# Antibody mutations against the Pre-rRNA-processing protein TSR2 homolog

The target is the Pre-rRNA-processing protein TSR2 homolog from Strongyloidea.

Target sequence: MASETVYPQEWKQVVDRVIVSWSGYQLGVDFSSGGPETLAKDEWFKEVVAEYIFTARGLKAEDLEDWLNNVLYTEFNLILEDDSVYPTAVFFLEALGYV

Starting antibody Fv, with heavy (H:) and light (L:) chains each numbered sequentially: VH: DVQLQESGPSLVKPSQTLSLTCSVTGDSVSSGQWSWIRKFPGNRLEYMGYVNNIGSTGYNPSLKSRISITRDTSKNQYYLDLNSVTTEDTATYYCANQSGSYWGQGTLVTVSA VL: DIVLTQSPATLSVTPGNSVSLSCRASQSVKHNVHWYQQKSHESPRLLIKFTRFRASGIPSRFSGSGSGTDFTLSINSVETEDFGMYFCQQIDKKPPTFGGGTKLEIK

Structure prediction before any mutation:
Amino acid sequence: MASETVYPQEWKQVVDRVIVSWSGYQLGVDFSSGGPETLAKDEWFKEVVAEYIFTARGLKAEDLEDWLNNVLYTEFNLILEDDSVYPTAVFFLEALGYV
Amino acid sequence: DVQLQESGPSLVKPSQTLSLTCSVTGDSVSSGQWSWIRKFPGNRLEYMGYVNNIGSTGYNPSLKSRISITRDTSKNQYYLDLNSVTTEDTATYYCANQSGSYWGQGTLVTVSA
Amino acid sequence: DIVLTQSPATLSVTPGNSVSLSCRASQSVKHNVHWYQQKSHESPRLLIKFTRFRASGIPSRFSGSGSGTDFTLSINSVETEDFGMYFCQQIDKKPPTFGGGTKLEIK
């Protein structure tokens, strides 16, 4: 199955707005924490978050938090110590309910 | 272009320290996480450890008493030291970034008397 | 350590046909599996991140699926440049561990 067809554009717009508003994450992007490909990784991250959340049935906030931390660490060399990952995960899951 | 290249001896005697250098171009060693991985004869891969952007390290517990990973940000290099080697440490050693997107070409190190 | 078991050890295929390579974990690693290709005398090449997301520059004929303990790399319409070794890696639990590999060879 092609991944491009699994979520509506409305959901992608919500995900983009949340990530753009995520100050700890955006600071990492601004400092190129993912290396020379950080901007490409930022676009990839938005797509992957949208797909993962939309397709993962029964996803709990703690599971999404763990997944987000793993991606941020692995791809962006980021450990966000401002405690923002869990509230962001909760917000994504609540927002999904309105799509 | 990010490029990594390993350098160091190809032959090390038992009980000695294996020391390797990874030279990084196209990215800064101070801005990411950098790893060492080795491949044994028979195609078994082992993650050895990393050094991160603030100089903190994490090591595979199987190696923790023998391994040290360090960096020199002015030379844009990071290093592997593996102490007290035996013939079981014969492997191809790779440096790689943490995401696995960039690898060096690998260097075969043989441990033999 | 989490053990990853890859099967089959060797897979023979005629170019143009499709194949599936299996990776099984000794305990759940959720969606935290990467796939690498390694050809003779080359370094590993990252193909798939986090179970199903292709790395930059990887052709769409490569895809990944699975979760928990069972993971699959699929190659649709195998090309001659695809022959070589394939490794799965889990990054859920420390230390990261690799499977023993599957050799993809021409039939």
């Amino acid at each position: 199955m092609a991944s491009e067809t699994v979520y509506p554009q409305e959901w992608k717009q919500v995900v983009d707005r949340v990530i753009v508003s995520w100050s700890g994450y955006q600071l990492g992007v601004d400092f190129s924490s993912g290396g020379p490909e950080t901007l490409a990784k930022d676009e990839w991250f938005k797509e992957v978050v949208a797909e993962y959340i939309f397709t993962a049935r029964g996803l709990k906030a703690e599971d999404l938090e763990d997944w987000l931390n793993n991606v941020l660490y692995t791809e962006f060399n980021l450990i966000l110590e401002d405690d923002s990952v869990y509230p962001t995960a909760v917000f994504f899951l609540e927002a999904l309910g309105y799509v | 272009d990010v490029q990594l290249q390993e350098s160091g001896p190809s032959l090390v005697k038992p009980s000695q320290t294996l020391s390797l250098t990874c030279s990084v171009t196209g990215d800064s060693v101070s801005s990411g996480q950098w790893s060492w991985i080795r491949k044994f004869p028979g195609n078994r891969l082992e993650y050895m450890g990393y050094v991160n952007n603030i100089g903190s390290t994490g090591y595979n517990p199987s190696l923790k008493s023998r391994i040290s990973i360090t960096r020199d940000t002015s030379k844009n290099q990071y290093y592997l030291d593996l102490n007290s080697v035996t013939t079981e440490d014969t492997a191809t050693y790779y440096c790689a970034n943490q995401s696995g997107s960039y690898w060096g070409q690998g260097t075969l190190v043989t441990v033999s008397a | 350590d989490i053990v990853l078991t890859q099967s089959p050890a060797t897979l023979s295929v005629t170019p143009g046909n499709s194949v599936s390579l299996s990776c099984r974990a000794s305990q759940s690693v959720k969606h935290n599996v990467h796939w690498y290709q390694q050809k003779s005398h080359e370094s590993p090449r990252l193909l798939i991140k986090f179970t199903r997301f292709r790395a930059s520059g990887i052709p769409s004929r490569f895809s990944g699926s699975g979760s928990g303990t069972d993971f699959t790399l699929s190659i649709n319409s195998v090309e001659t440049e695809d022959f070589g070794m394939y490794f799965c890696q889990q990054i859920d639990k420390k230390p990261p561990t690799f499977g023993g590999g599957t050799k993809l060879e021409i039939k």

All structures and outcomes described here are computed predictions, and none comes from an experiment.

1. Problem: Framework residue L:Lys49 lies against target Trp44 and forms a salt bridge with target Glu75. What does arginine in place of L:Lys49 do? Solution: The variant is predicted to bind far more weakly than the starting design, which remains the baseline. No reliable pose emerges. Since the charge is kept, the bulkier guanidinium group may fit this site poorly.

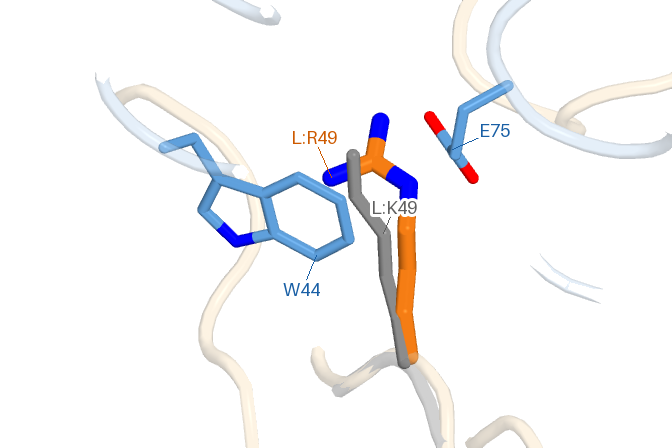
Arginine in place of L:Lys49 is laid onto the baseline pose, with the old side chain gray, the new one orange, and target Trp44 and Glu75 blue. In every panel, a dashed line is a polar contact in that particular model; the text follows the consensus of the predictions, so the two can differ.

2. Problem: In CDR-L2, L:Arg52 makes a salt bridge with target Glu51 and a hydrogen bond to target Thr55. How does asparagine in place of L:Arg52 fare? Solution: It is predicted to be severely damaging, so the baseline stands. The model cannot place this antibody with confidence. Asparagine may be too short to reach either partner.

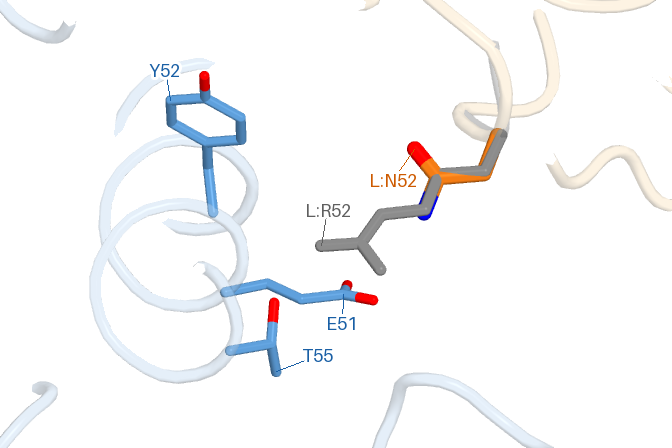
Asparagine in place of L:Arg52 is overlaid on the baseline pose near target Glu51, Tyr52 and Thr55.

3. Problem: A variant combines asparagine in place of H:Asp27, tryptophan in place of H:Tyr102 and tyrosine in place of L:Asn32. The old residues respectively touch target Pro36, hydrogen-bond to target Glu37 and hydrogen-bond to target Asn70. What follows? Solution: The variant is much less likely to bind, by the model, and is dropped. Its pose is uncertain. The larger rings might crowd the interface, but no single mutation can be blamed.

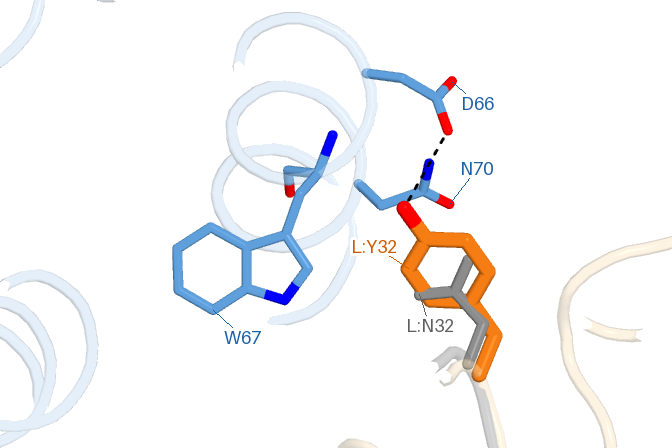
Tyrosine in place of L:Asn32 appears with target Asp66, Trp67 and Asn70.

4. Problem: H:Tyr102, in CDR-H3, hydrogen-bonds to Glu37 in a target loop. What is the effect of phenylalanine in place of H:Tyr102? Solution: This variant is predicted to bind more weakly, leaving the baseline unchanged. There is no dependable pose to inspect, but phenylalanine lacks only the hydroxyl, which suggests that the hydrogen bond matters.

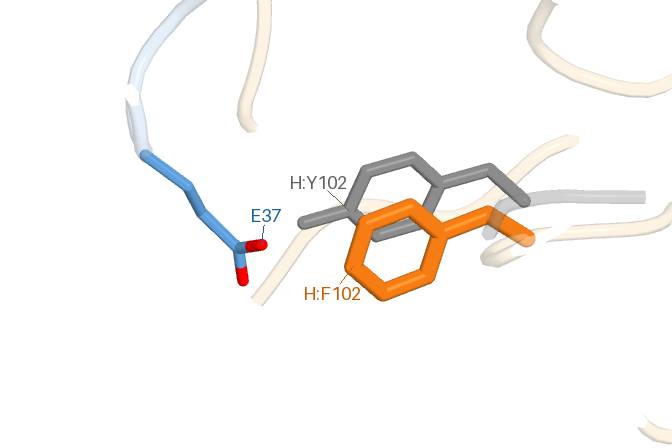
Phenylalanine in place of H:Tyr102 is shown with target Glu37.

5. Problem: L:Asp92, in CDR-L3, has no lasting contact with the target. What happens with tyrosine in place of L:Asp92? Solution: The mutation is predicted to be advantageous and enters the baseline. The tyrosine only grazes target Asp66 and Asn70. Elsewhere, L:Lys30 gains a salt bridge with target Asp63, and H:Gln33 loses its backbone hydrogen bond to target Asn77. Removing a negative charge beside an acidic patch plausibly helps.

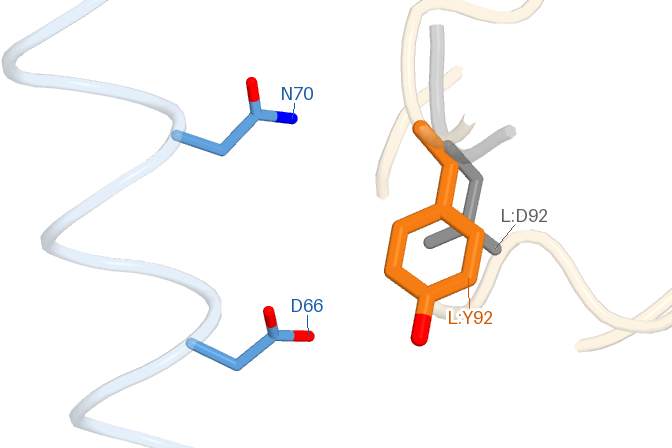
Tyrosine in place of L:Asp92 is drawn with target Asp66 and Asn70.

6. Problem: H:Gly32, in CDR-H1, just brushes target Asn77. How does glutamine in place of H:Gly32 compare? Solution: The variant is predicted to bind more tightly and becomes the baseline. Glutamine rests against target Gly35, and H:Gln33 recovers its backbone hydrogen bond to target Asn77. The added side chain probably reaches loop surface that glycine cannot.

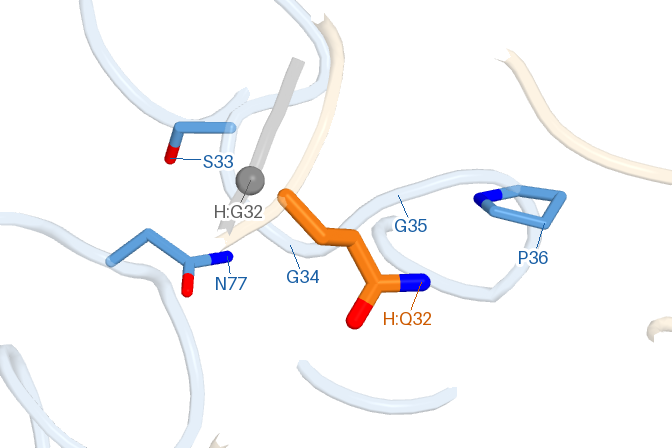
Glutamine in place of H:Gly32 appears with target Ser33 through Pro36 and Asn77.

7. Problem: Consider glutamate in place of H:Gln33, asparagine in place of H:Ser56 and glutamine in place of L:Arg52. H:Gln33 lies against target Tyr73, hydrogen-bonds to it and has a backbone hydrogen bond to target Asn77. H:Ser56 makes no steady contact, and L:Arg52 holds target Glu51 and Thr55. What results? Solution: The variant is more likely to bind, by the model, and all three mutations carry forward. H:Glu33 keeps the same contacts, and H:Asn56 stays unengaged. L:Gln52 gives up the salt bridge and the bond to target Thr55 but hydrogen-bonds to target Glu51, perhaps because it reaches farther than asparagine. These contacts do not explain the gain.

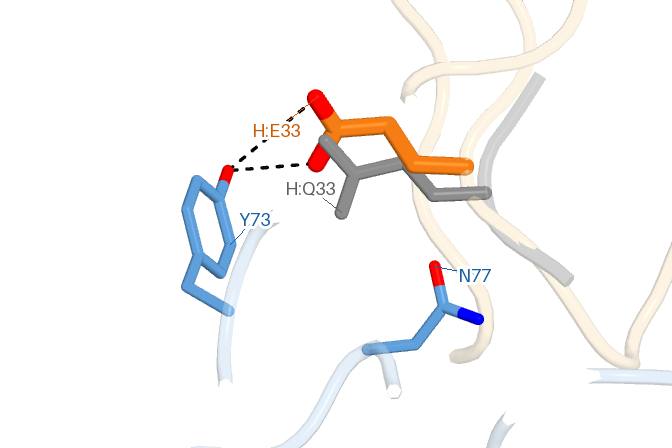
Glutamate in place of H:Gln33 is shown with target Tyr73 and Asn77.

8. Problem: H:Gln98 contacts target Tyr73 and Thr74, L:Lys49 contacts target Trp44 and Glu75, and L:Phe53 covers target Val48 and Glu51. What comes of tyrosine in place of H:Gln98, threonine in place of L:Lys49 and valine in place of L:Phe53? Solution: The combination is predicted to be highly damaging and is discarded. No trustworthy pose is found. The shorter light-chain residues probably sacrifice a salt bridge and nonpolar packing, though the three effects cannot be separated.

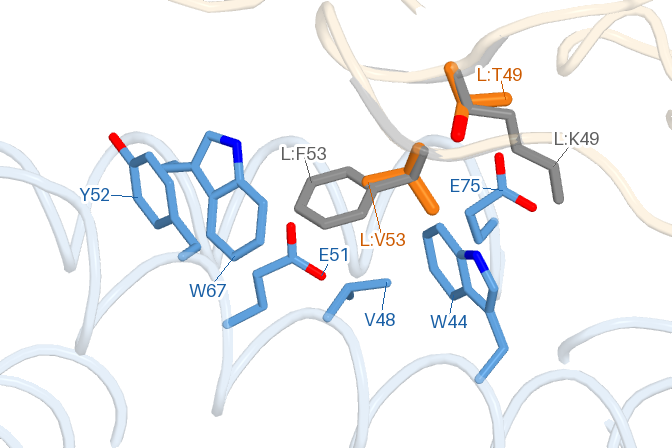
Valine in place of L:Phe53 and threonine in place of L:Lys49 are laid onto the baseline pose near target Trp44, Val48, Glu51 and Glu75.

9. Problem: L:Phe50, in CDR-L2, nestles among the target's helical residues Trp44, Asn70, Val71, Thr74 and Glu75. What does leucine in place of L:Phe50 do? Solution: The variant is predicted to bind much more weakly, and the baseline keeps phenylalanine. The model settles on no clear pose. Leucine is also hydrophobic, but it probably cannot cover the surface that a broad ring does.

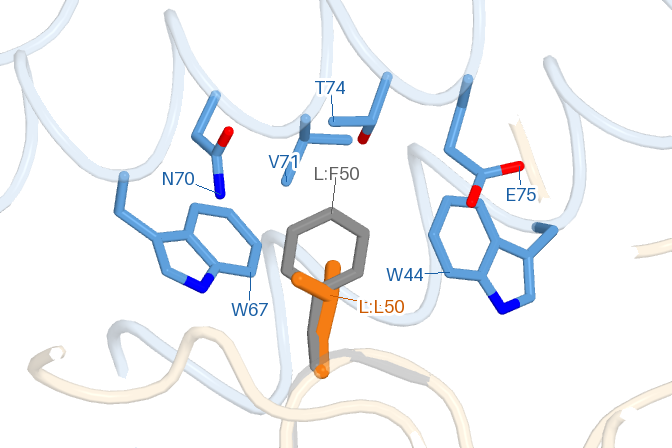
Leucine in place of L:Phe50 appears with target Trp44, Asn70, Val71 and Thr74.

10. Problem: H:Asp27 touches target Pro36, H:Glu33 engages target Tyr73 and Asn77, and L:Asn32 hydrogen-bonds to target Asn70. How do tyrosine in place of H:Asp27, lysine in place of H:Glu33 and leucine in place of L:Asn32 fare together? Solution: The variant is far less likely to bind, by the model, so the baseline holds. H:Tyr27 covers target Gly35 and Pro36, while H:Lys33 keeps target Tyr73 but loses the backbone bond to target Asn77. L:Leu32 touches target Asn70 without a hydrogen bond, and L:Ile91 loses its backbone bond to that residue. The lost bonds or the charge reversal could be responsible.

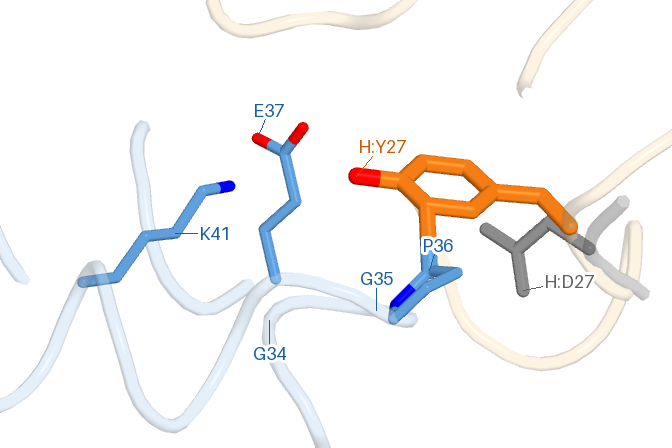
Tyrosine in place of H:Asp27 is drawn with target Gly35, Pro36 and Glu37.

11. Problem: H:Ser31 lightly touches target Ser33 and Asn77. H:Gln98, in CDR-H3, lies against target Tyr73 and Thr74 and hydrogen-bonds to the former. What follows from glutamine in place of H:Ser31 with leucine in place of H:Gln98? Solution: The pair is predicted to be advantageous and joins the baseline. H:Gln31 only skims target Asn77, while H:Leu98 fits against target Tyr73, Thr74 and Asn77. New hydrogen bonds link H:Gln32 to the backbone of target Ser33 and L:Tyr92 to target Asp66. H:Tyr102 settles against target Glu37, and H:Glu33 loses its backbone bond to target Asn77. Leucine's nonpolar packing may improve the overall seating, but neither mutation is tested alone.

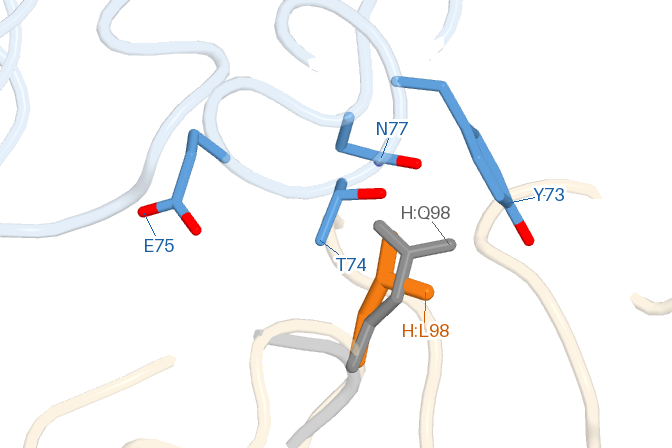
Leucine in place of H:Gln98 is shown with target Tyr73, Thr74 and Asn77.

12. Problem: H:Ser99, in CDR-H3, rests on target Thr74. What is the effect of aspartate in place of H:Ser99? Solution: The variant is predicted to bind more weakly and is not kept. Aspartate retains that contact and adds a salt bridge with target Lys41, but it sits close to target Glu75. Repulsion between the acids probably outweighs the new attraction.

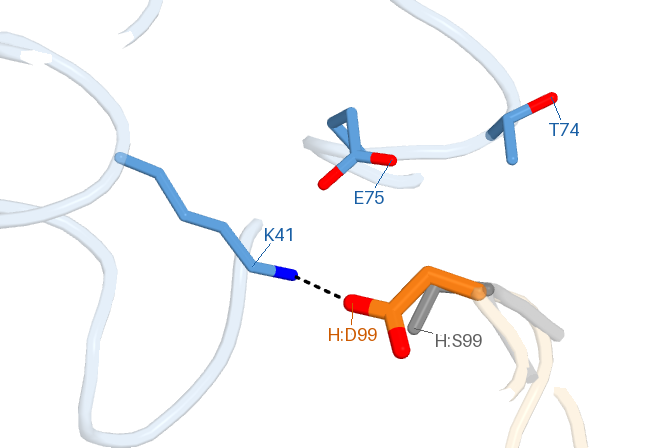
Aspartate in place of H:Ser99 appears with target Lys41, Thr74 and Glu75.

13. Problem: At the same contact with target Thr74, what does isoleucine in place of H:Ser99 do? Solution: It is predicted to be severely damaging, so serine stays. No convincing pose is available. A bulky, branched hydrophobic group may fit badly so near the target's charged side chains.

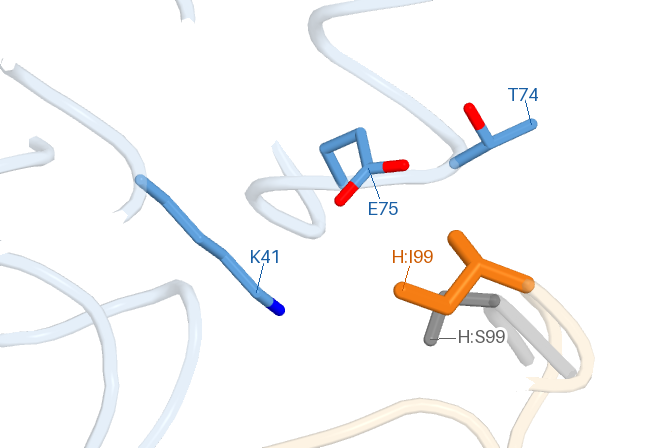
Isoleucine in place of H:Ser99 is drawn with target Lys41, Thr74 and Glu75.

14. Problem: L:Phe50 contacts target Trp44, Asn70, Val71, Thr74 and Glu75 in the current baseline too. How does leucine in place of L:Phe50 fare here? Solution: The variant is far less likely to bind, by the model, and is set aside. Leucine reaches only target Trp44 and Val71. H:Ser99 and H:Tyr102 lose their packing against target Thr74 and Glu37 respectively, and L:Tyr92 loses its bond to target Asp66. The ring thus seems to help seat both chains.

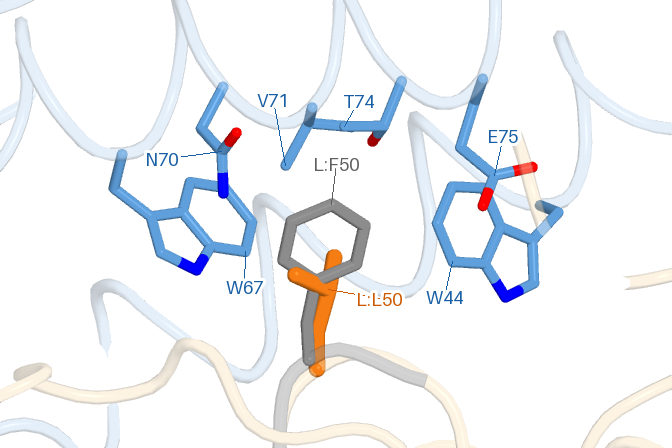
Leucine in place of L:Phe50 is shown among target Trp44, Asn70, Val71, Thr74 and Glu75.

15. Problem: H:Glu33, in CDR-H1, lies against target Tyr73 and hydrogen-bonds to it. What happens with glutamine in place of H:Glu33? Solution: This variant is predicted to bind far more weakly, and the baseline retains glutamate. Glutamine keeps those contacts and adds hydrogen bonds to target Asn77 and the backbone of target Tyr73, while L:Gln52 gains one to target Glu51. However, H:Gln32 loses its bond to target Ser33, and H:Ser99 and H:Tyr102 lose packing. The local contacts do not explain the drop, so glutamate may instead favor a better overall pose.

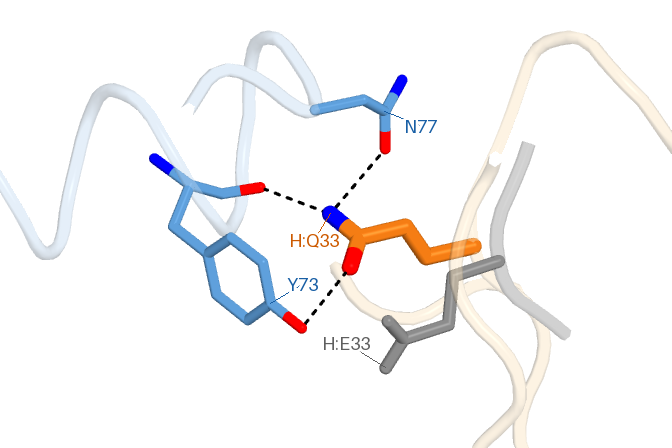
Glutamine in place of H:Glu33 appears with target Tyr73 and Asn77.

16. Problem: H:Gln32 bonds to the backbone of target Ser33, H:Leu98 covers target Tyr73, Thr74 and Asn77, and L:Asn32 bonds to target Asn70. What comes of glycine in place of H:Gln32, glutamine in place of H:Leu98 and serine in place of L:Asn32? Solution: The set is predicted to be strongly damaging, and the baseline is unchanged. H:Gly32 merely grazes target Asn77. H:Gln98 touches target Thr74 and bonds to the backbone of target Tyr73, L:Ser32 preserves the bond to target Asn70, and H:Ser99 loses target Thr74. Reduced heavy-chain contact is a plausible cause, though the light-chain mutation may contribute.

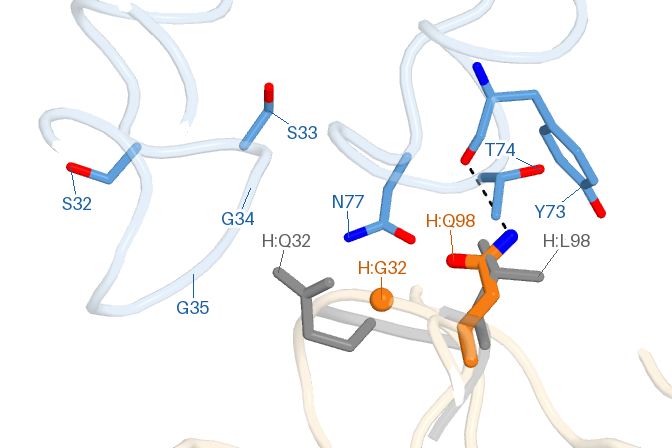
Glutamine in place of H:Leu98 and glycine in place of H:Gln32 are shown with target Ser33, Tyr73, Thr74 and Asn77.

The best design is variant 11, which is predicted to bind far more tightly than the starting antibody and has a confidently modelled interface. It carries H:Gln31, H:Gln32, H:Glu33, H:Asn56, H:Leu98, L:Gln52 and L:Tyr92.

Final sequence: VH: DVQLQESGPSLVKPSQTLSLTCSVTGDSVSQQEWSWIRKFPGNRLEYMGYVNNIGNTGYNPSLKSRISITRDTSKNQYYLDLNSVTTEDTATYYCANLSGSYWGQGTLVTVSA VL: DIVLTQSPATLSVTPGNSVSLSCRASQSVKHNVHWYQQKSHESPRLLIKFTQFRASGIPSRFSGSGSGTDFTLSINSVETEDFGMYFCQQIYKKPPTFGGGTKLEIK

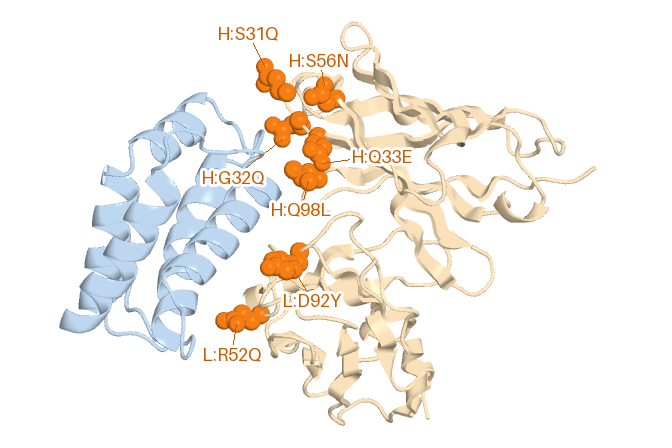
The whole final complex shows the target in pale blue, the antibody in pale orange and the side chains that differ from the start as orange spheres.

On the light chain, the predictions favor an aromatic ring at L:Phe50 against the target's helices, beside L:Lys49 paired with target Glu75. Near target Asp63 and Asp66, they favor positive L:Lys30 and uncharged L:Tyr92. L:Asn32 supplies a hydrogen bond to target Asn70 and L:Phe53 supplies nonpolar cover for target Val48, though neither is tested alone.

On the heavy chain, they favor acidic H:Glu33 at target Tyr73 and small, neutral H:Ser99 at target Thr74, probably helped by nonpolar H:Leu98. The target loop from Ser33 to Glu37 appears to suit the long polar side chain of H:Gln32 and the hydroxyl of H:Tyr102.

The predictions argue against aspartate or isoleucine in place of H:Ser99, and against the short asparagine in place of L:Arg52. They also disfavor seemingly conservative mutations at L:Lys49, L:Phe50, H:Glu33 and H:Tyr102, where exact shape, charge or hydrogen bonding appears to count.